# Reading a nanobody interface on a Shewanella YqcC protein

The target is a YqcC family protein from Shewanella. Its site combines a largely hydrophobic helical surface, running from W49 to A64, with loops around S35 and P67. The binder is a nanobody that initially reaches this site mostly through CDR3.

Target sequence: MPFLATEKLLLALEVELKALGMWSTTAPDEAALTSQVPFACDSMAFEAWLQFILLPKMRLLIEAQMPLPSSIATAPMAEHVWGEAPTYRNLITLLRALDELLTKQAR

Starting nanobody: QVQLQESGGGSVQAGGSLRLSCVASGSTSSRLDYDWYRQAPGKQRELVAGIDSGGSTNYGDFVKGRFTISRDNAKNTVYLQMDSLKPEDTAVYYCAADILRRPSFPFAYWGHGTQVTVSS

Structure prediction before any mutation:
Amino acid sequence: MPFLATEKLLLALEVELKALGMWSTTAPDEAALTSQVPFACDSMAFEAWLQFILLPKMRLLIEAQMPLPSSIATAPMAEHVWGEAPTYRNLITLLRALDELLTKQAR
Amino acid sequence: QVQLQESGGGSVQAGGSLRLSCVASGSTSSRLDYDWYRQAPGKQRELVAGIDSGGSTNYGDFVKGRFTISRDNAKNTVYLQMDSLKPEDTAVYYCAADILRRPSFPFAYWGHGTQVTVSS
Repeated sequence: MPFLATEKLLLALEVELKALGMWSTTAPDEAALTSQVPFACDSMAFEAWLQFILLPKMRLLIEAQMPLPSSIATAPMAEHVWGEAPTYRNLITLLRALDELLTKQAR
Repeated sequence: QVQLQESGGGSVQAGGSLRLSCVASGSTSSRLDYDWYRQAPGKQRELVAGIDSGGSTNYGDFVKGRFTISRDNAKNTVYLQMDSLKPEDTAVYYCAADILRRPSFPFAYWGHGTQVTVSS
């Protein structure tokens, strides 16, 4: 499991979300956190899903030395939400790197 | 590492009952949250029932009242009691487990599934 490389990407994602002004001080409610819909798109924005579900969950899995998911497909979702806008290019690049790292480690 | 093994599937007439079991192995299995999911051919996988490590339960809207999830931590086993079965309950049933339940995020552990077939 590539825990160290994953941790570095998660930190880079957090830094980029903050730099873009997408880091919220208000967490989603429990209903949103337990949404069954992909990316909880029925109840929170994609950047909120990154901040309040992806990052905490990935960090918990790493701390517990549990299996990381083999595919999340975060970059396709990011491309759907933000398109090719230059503002989000770095964020999308980090999400592609994360998706690729997770797919590669599934072996 | 946690391994999940489902059992108890089979064929039953409409109105009948089945009890599914999911046996978990591993040092952290009693601290996990568990879900049962099902997937029929050509359909999306859907939540049937969940139970957290503290015993709190939840159910998909379509199966609430007919199915009951429970756990026996001494045996590291999660059960799904299915009563009043209908042909539309025909599906492969999967046990899933994770240390923090976030259904919009992939579960860490999955069983291989057990087939349930309900005949009219």

Residues are numbered sequentially along each chain, without an antibody numbering scheme. All structures and shifts in binding come from computation, with no experimental confirmation. Each mutant is built on, and compared with, the best design so far: the working design.

## CDR3 along the central helix and neighboring loop

What does D98S do to a binder whose D98 forms a salt bridge with target K57? Prediction: affinity decreases sharply. No reliable pose emerges, plausibly because short, neutral serine cannot replace the charge pairing.

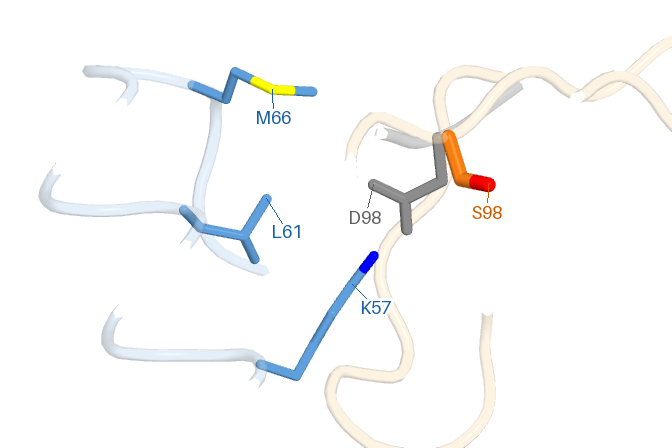
D98S overlaid on the earlier pose near target K57, L61 and M66, with the old side chain gray, the new one orange and target residues blue. Only one of the repeated predictions is pictured each time, with dashes for its possible hydrogen bonds; the description keeps to bonds found in a majority of the models.

How does Y109D fare, replacing a ring that rests against target M66 and P67? Prediction: it comes out far behind. Its placement is uncertain, but a carboxylate is probably a poor partner for these nonpolar residues.

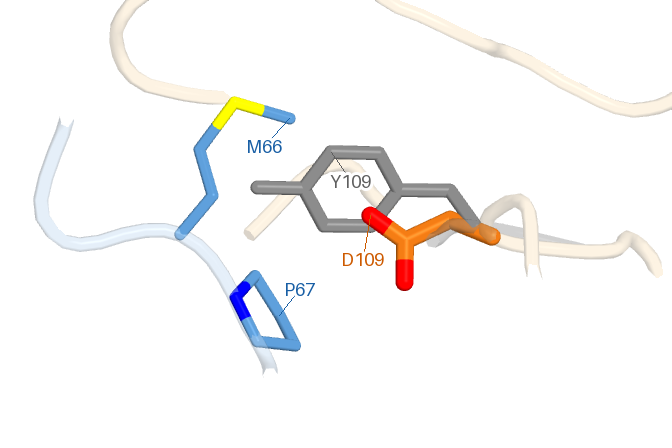
Y109D overlaid on the earlier pose beside target M66 and P67.

And I99E, where isoleucine touches target L60 and M66? Prediction: the calculation strongly disfavors it. The model cannot settle on a pose; shielding a charge from water between greasy side chains is a likely cost.

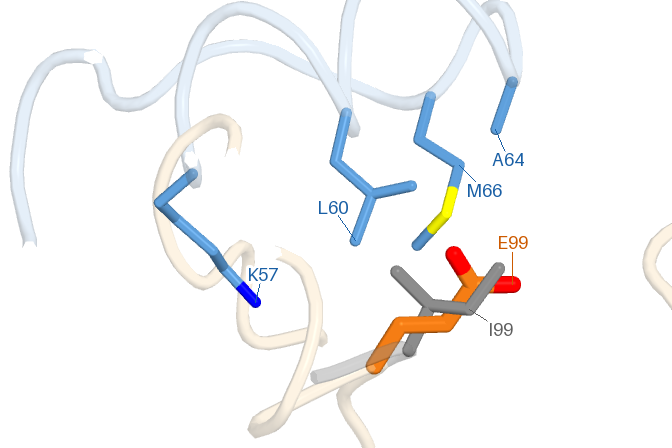
I99E overlaid on the earlier pose near target K57, L60, A64 and M66.

What about R102Y/Y109F, with R102 lying against target L33 and I53, and Y109 against M66 and P67? Prediction: affinity increases, and this becomes the working design. Y102 keeps both partners, while F109 keeps only P67. Binder V2 and I99 gain backbone hydrogen bonds to target Q65 and K57, respectively, although some hydrophobic contacts disappear. Tyrosine may suit its nonpolar patch better than arginine, but neither substitution is tested alone.

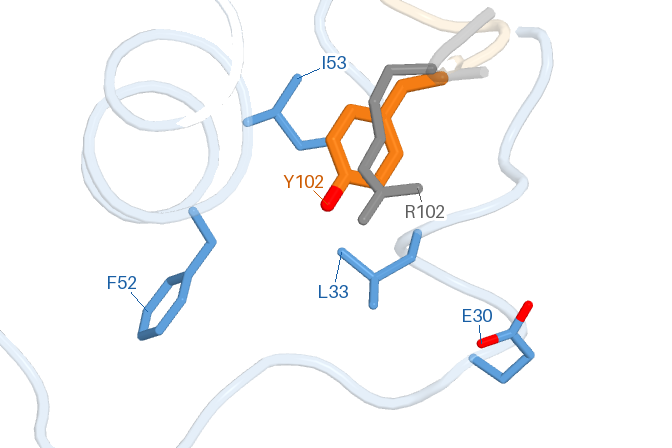
R102Y near target E30, L33, F52 and I53.

## CDR1 and the middle of CDR3

Does R31I matter, given that this CDR1 arginine only grazes target L60 and E63? Prediction: it is expected to reduce affinity greatly. No dependable pose results. Such light contact hardly explains the drop, though attraction to acidic E63 may contribute.

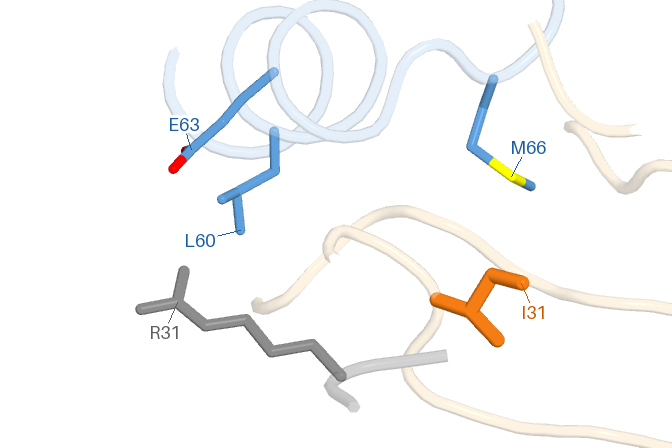
R31I overlaid on the earlier pose near target L60, E63 and M66.

Binder S104 hydrogen-bonds to target W49, pairs backbones with S35, and touches F39 and A40. What follows from S104D? Prediction: the mutant underperforms badly in silico. Aspartate bonds to target W49 and the F39 backbone, but the S35 pairing vanishes, as does binder V2's bond to Q65. A larger, charged residue seems to shift the fit.

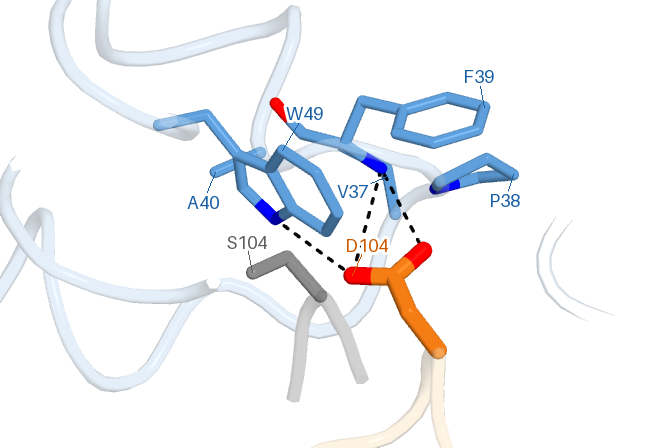
S104D near target P38, F39 and W49, with the old binder overlaid on the new pose.

Binder S27 hydrogen-bonds to the target's A64 backbone, and P103 sits against T34 and Q36. Where does S27N/P103T land? Prediction: far behind, without a trustworthy pose. Asparagine may misplace the bond, or losing proline may loosen CDR3; the effects cannot be separated.

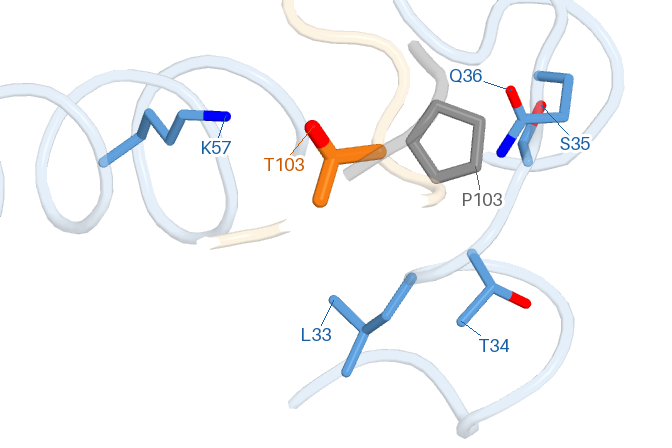
P103T near target T34, S35 and Q36.

What happens with G26Y/I99Y/S104W/F105A? Binder G26 brushes target Q65, I99 meets K57, L60 and L61, S104 bonds to S35 and W49, and F105 nestles among W49, I53, L54, K57, M58, P69 and I72. Prediction: affinity falls steeply, and the pose is unresolved. Emptying that pocket while adding bulk next door looks costly, though four substitutions share the result.

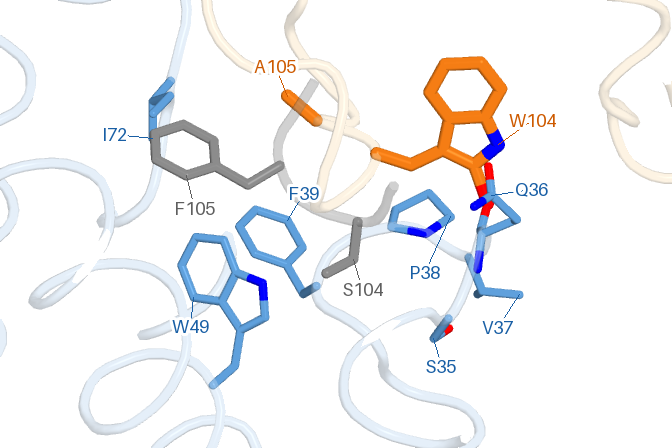
S104W and F105A near target S35, F39, W49 and I72.

## Around the target's P67 loop

Binder F107 contacts target L61, P67 and P69, while F109 touches P67. How does F107N/F109Y compare? Prediction: it is heavily disfavored. N107 makes no lasting contact, Y109 touches target M66 and P67, and the binder's N-terminal contacts are lost. Removing the ring at 107 is the likelier cause, since the starting design already had Y109.

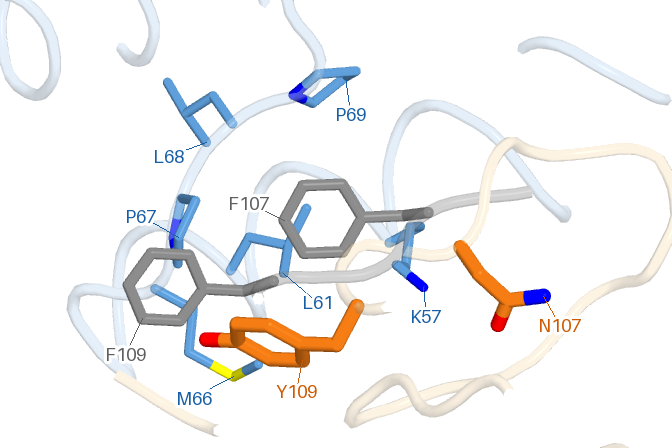
F107N and F109Y near target L61, M66, P67 and P69.

What does F107Y do at that same spot among target L61, P67 and P69? Prediction: it outperforms the working design and replaces it. Tyrosine retains those contacts, reaches target K57 and M66, and hydrogen-bonds to the P67 backbone. This isolated substitution suggests that a hydroxyl adds a polar anchor while the ring preserves the packing.

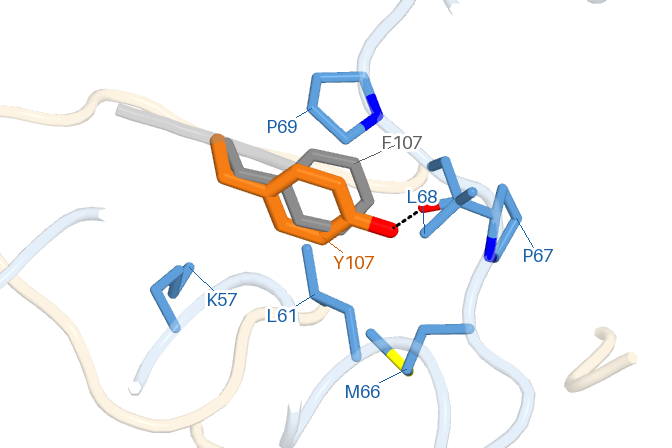
F107Y near target K57, L61, M66, P67 and P69.

What comes of L32F/Y34F/A108K/F109L? Binder L32 touches target M66 and F109 touches P67, while Y34 and A108 have no persistent partners. Prediction: affinity increases, so all four carry forward. F32 stays on target M66, L109 covers both M66 and P67, and binder V2 adds contact with Q65. F34 and K108 remain unengaged. A closer hydrophobic fit around M66 is plausible, but no single substitution can claim the credit.

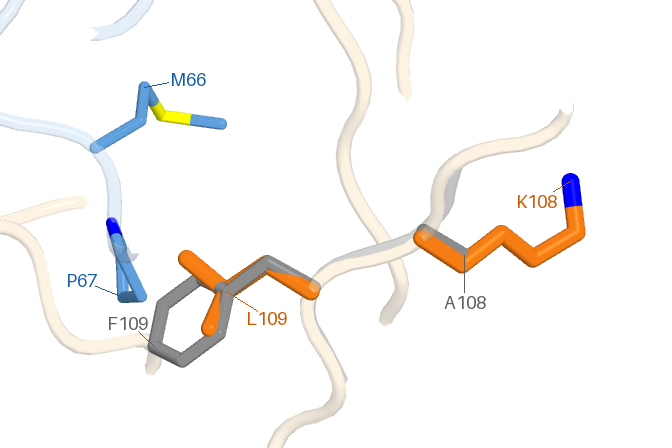
F109L and A108K near target M66 and P67.

How does G26L/D98Y/P103Y/Y107W perform? Binder G26 skims target A64 and Q65, D98 pairs with K57, P103 meets T34 and Q36, and Y107 bonds to P67. Prediction: it falls far behind, with no credible pose. Losing the salt bridge fits the D98S result, although the missing hydroxyl and added bulk could also matter.

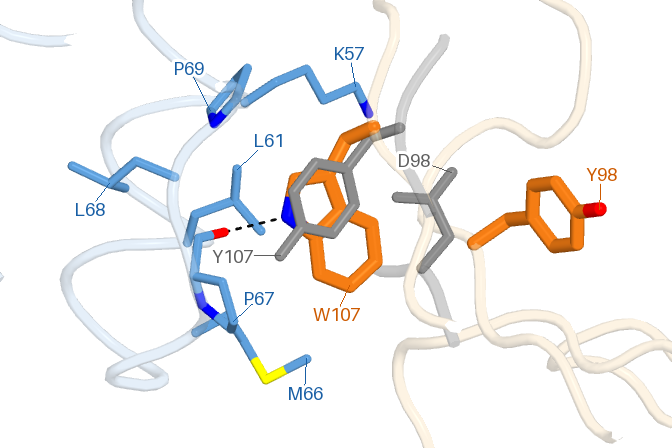
Y107W and D98Y near target K57, L61, M66 and P67.

## Across the helix and its flanking loops

Binder S27 bonds to target A64, R31 now forms a salt bridge with E63, I99 meets K57, L60 and L61, and P103 touches T34 and Q36. What of S27L/R31V/I99Q/P103Q? Prediction: a large decrease in affinity. The pose is uncertain, but the mutant removes two polar side chains from their partners and makes a hydrophobic contact polar, any of which might hurt.

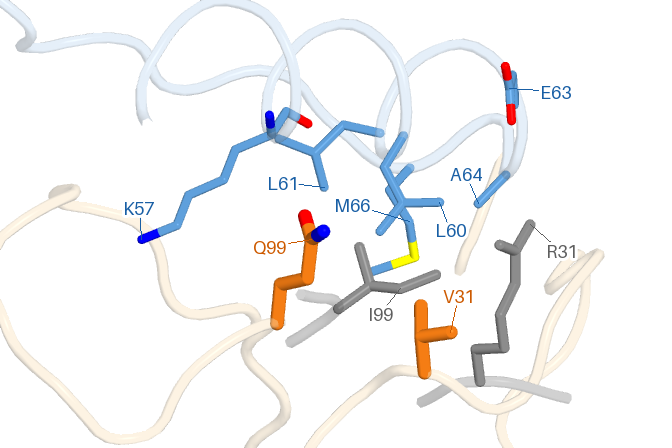
I99Q and R31V near target L60, L61, E63 and A64.

What is the effect of F32L/Y102L/Y107N/L109Y? Binder F32 contacts target M66, Y102 contacts L33 and I53, Y107 spans K57, L61, M66 and P69 while bonding to P67, and L109 covers M66 and P67. Prediction: it underperforms by a wide margin. L32 keeps its partner, but L102 loses target L33 and Y109 loses M66. N107 preserves the P67 bond yet loses K57 and M66, suggesting that the bond alone cannot make up for thinner packing.

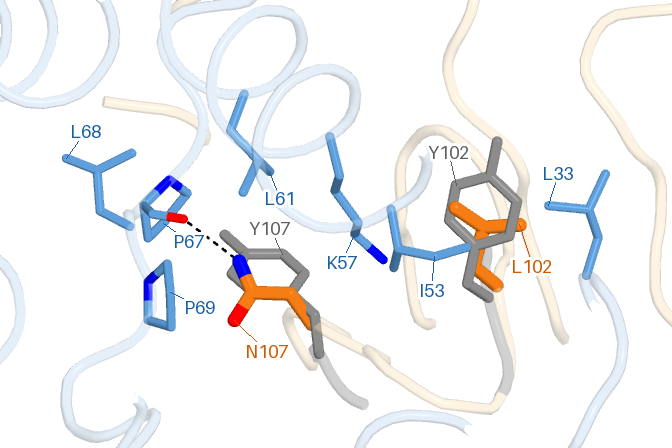
Y107N and Y102L near target L33, I53, L61 and P67.

Where does S29K/L100Y/P103A/S104A stand? Binder S29 grazes target A64, L100 lies along P56, K57 and L60, P103 meets T34 and Q36, and S104 bonds to S35 and W49. Prediction: the calculation disfavors it strongly. K29 finds no stable partner, Y100 loses target P56, and A103 loses T34. A104 keeps the S35 pairing and bonds to W49 through its backbone, but loses F39. Several small losses may add up.

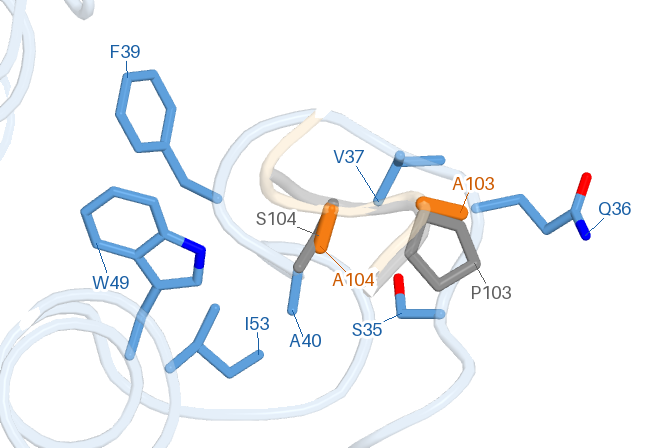
S104A and P103A near target S35, Q36, F39 and W49.

What about S27A/S29D/R31P/L109I? Binder S27 bonds to target A64, S29 brushes it, R31 pairs with E63, and L109 rests on M66 and P67. Prediction: affinity is expected to drop substantially, and no convincing pose appears. CDR1 gives up a hydroxyl and a positive charge while acquiring an acid and a rigid proline, which may outweigh the subtler change at 109.

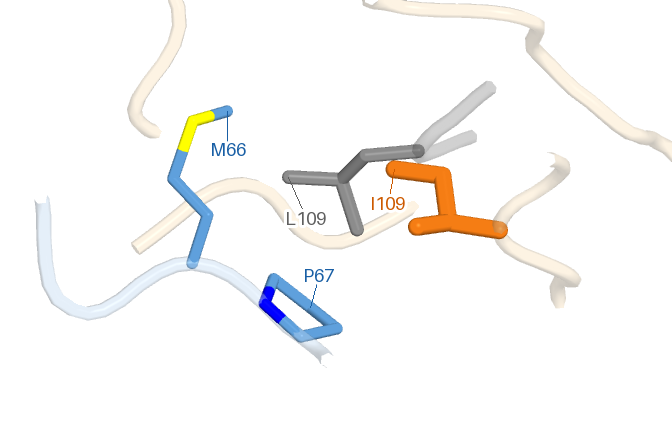
L109I beside target M66 and P67.

How does S27W/S29T/L100D/R101E compare? Binder S27 bonds to target A64, L100 lines P56, K57 and L60, and S29 and R101 lightly touch A64 and K57, respectively. Prediction: it comes out well behind. W27 trades the hydrogen bond for contact with target A64 and M66, T29 and D100 hold no steady contacts, and E101 merely grazes K57 and L60. Binder V2 and I99 also lose their backbone bonds. Nearby acids apparently cannot replace leucine's fit, though CDR1 changes too.

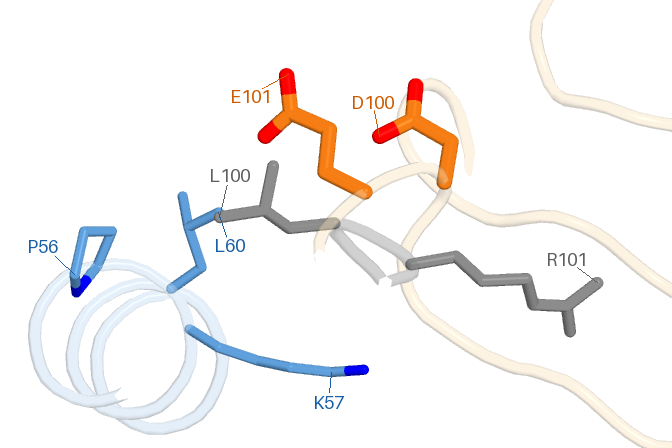
L100D and R101E near target P56, K57 and L60.

## What this target wants

The best design overall carries L32F/Y34F/R102Y/F107Y/A108K/Y109L. It comes out far ahead of the start in the prediction, with a confidently modelled interface.

Final nanobody: QVQLQESGGGSVQAGGSLRLSCVASGSTSSRFDFDWYRQAPGKQRELVAGIDSGGSTNYGDFVKGRFTISRDNAKNTVYLQMDSLKPEDTAVYYCAADILRYPSFPYKLWGHGTQVTVSS

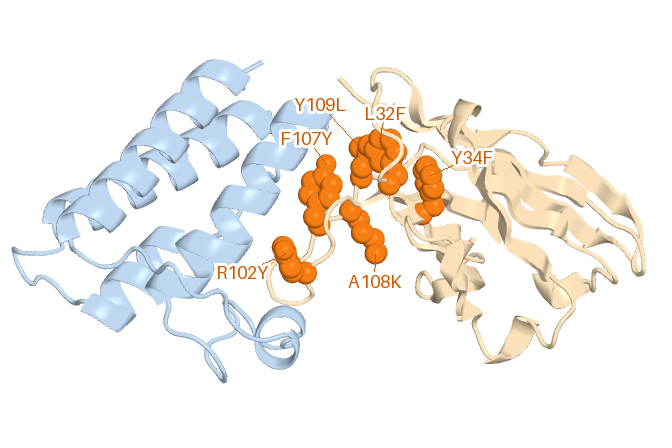
The final complex, with the target pale blue, the binder pale orange and side chains changed from the start as orange spheres.

The predictions favor a hydrophobic CDR3 core: F105 in the pocket around target W49, I53 and M58, with aliphatic I99 and L100 along L60. Binder Y102 covers target L33 and I53, while F32 and L109 meet M66. The evidence for these comes largely from contacts and combined substitutions. The clearest single gain is tyrosine at 107, offering both a ring and a hydrogen bond to the target's P67 backbone.

Around that core, the calculations favor acidic D98 opposite target K57, basic R31 opposite E63, and small, polar S104 beside S35 and W49. Binder S27 and P103 appear worth keeping, although neither is changed alone. The things to avoid, according to the predictions, are breaking either salt bridge, placing acids at binder positions 99, 104 or 109 (and probably 100), and shrinking the aromatic side chains at 105 and 107.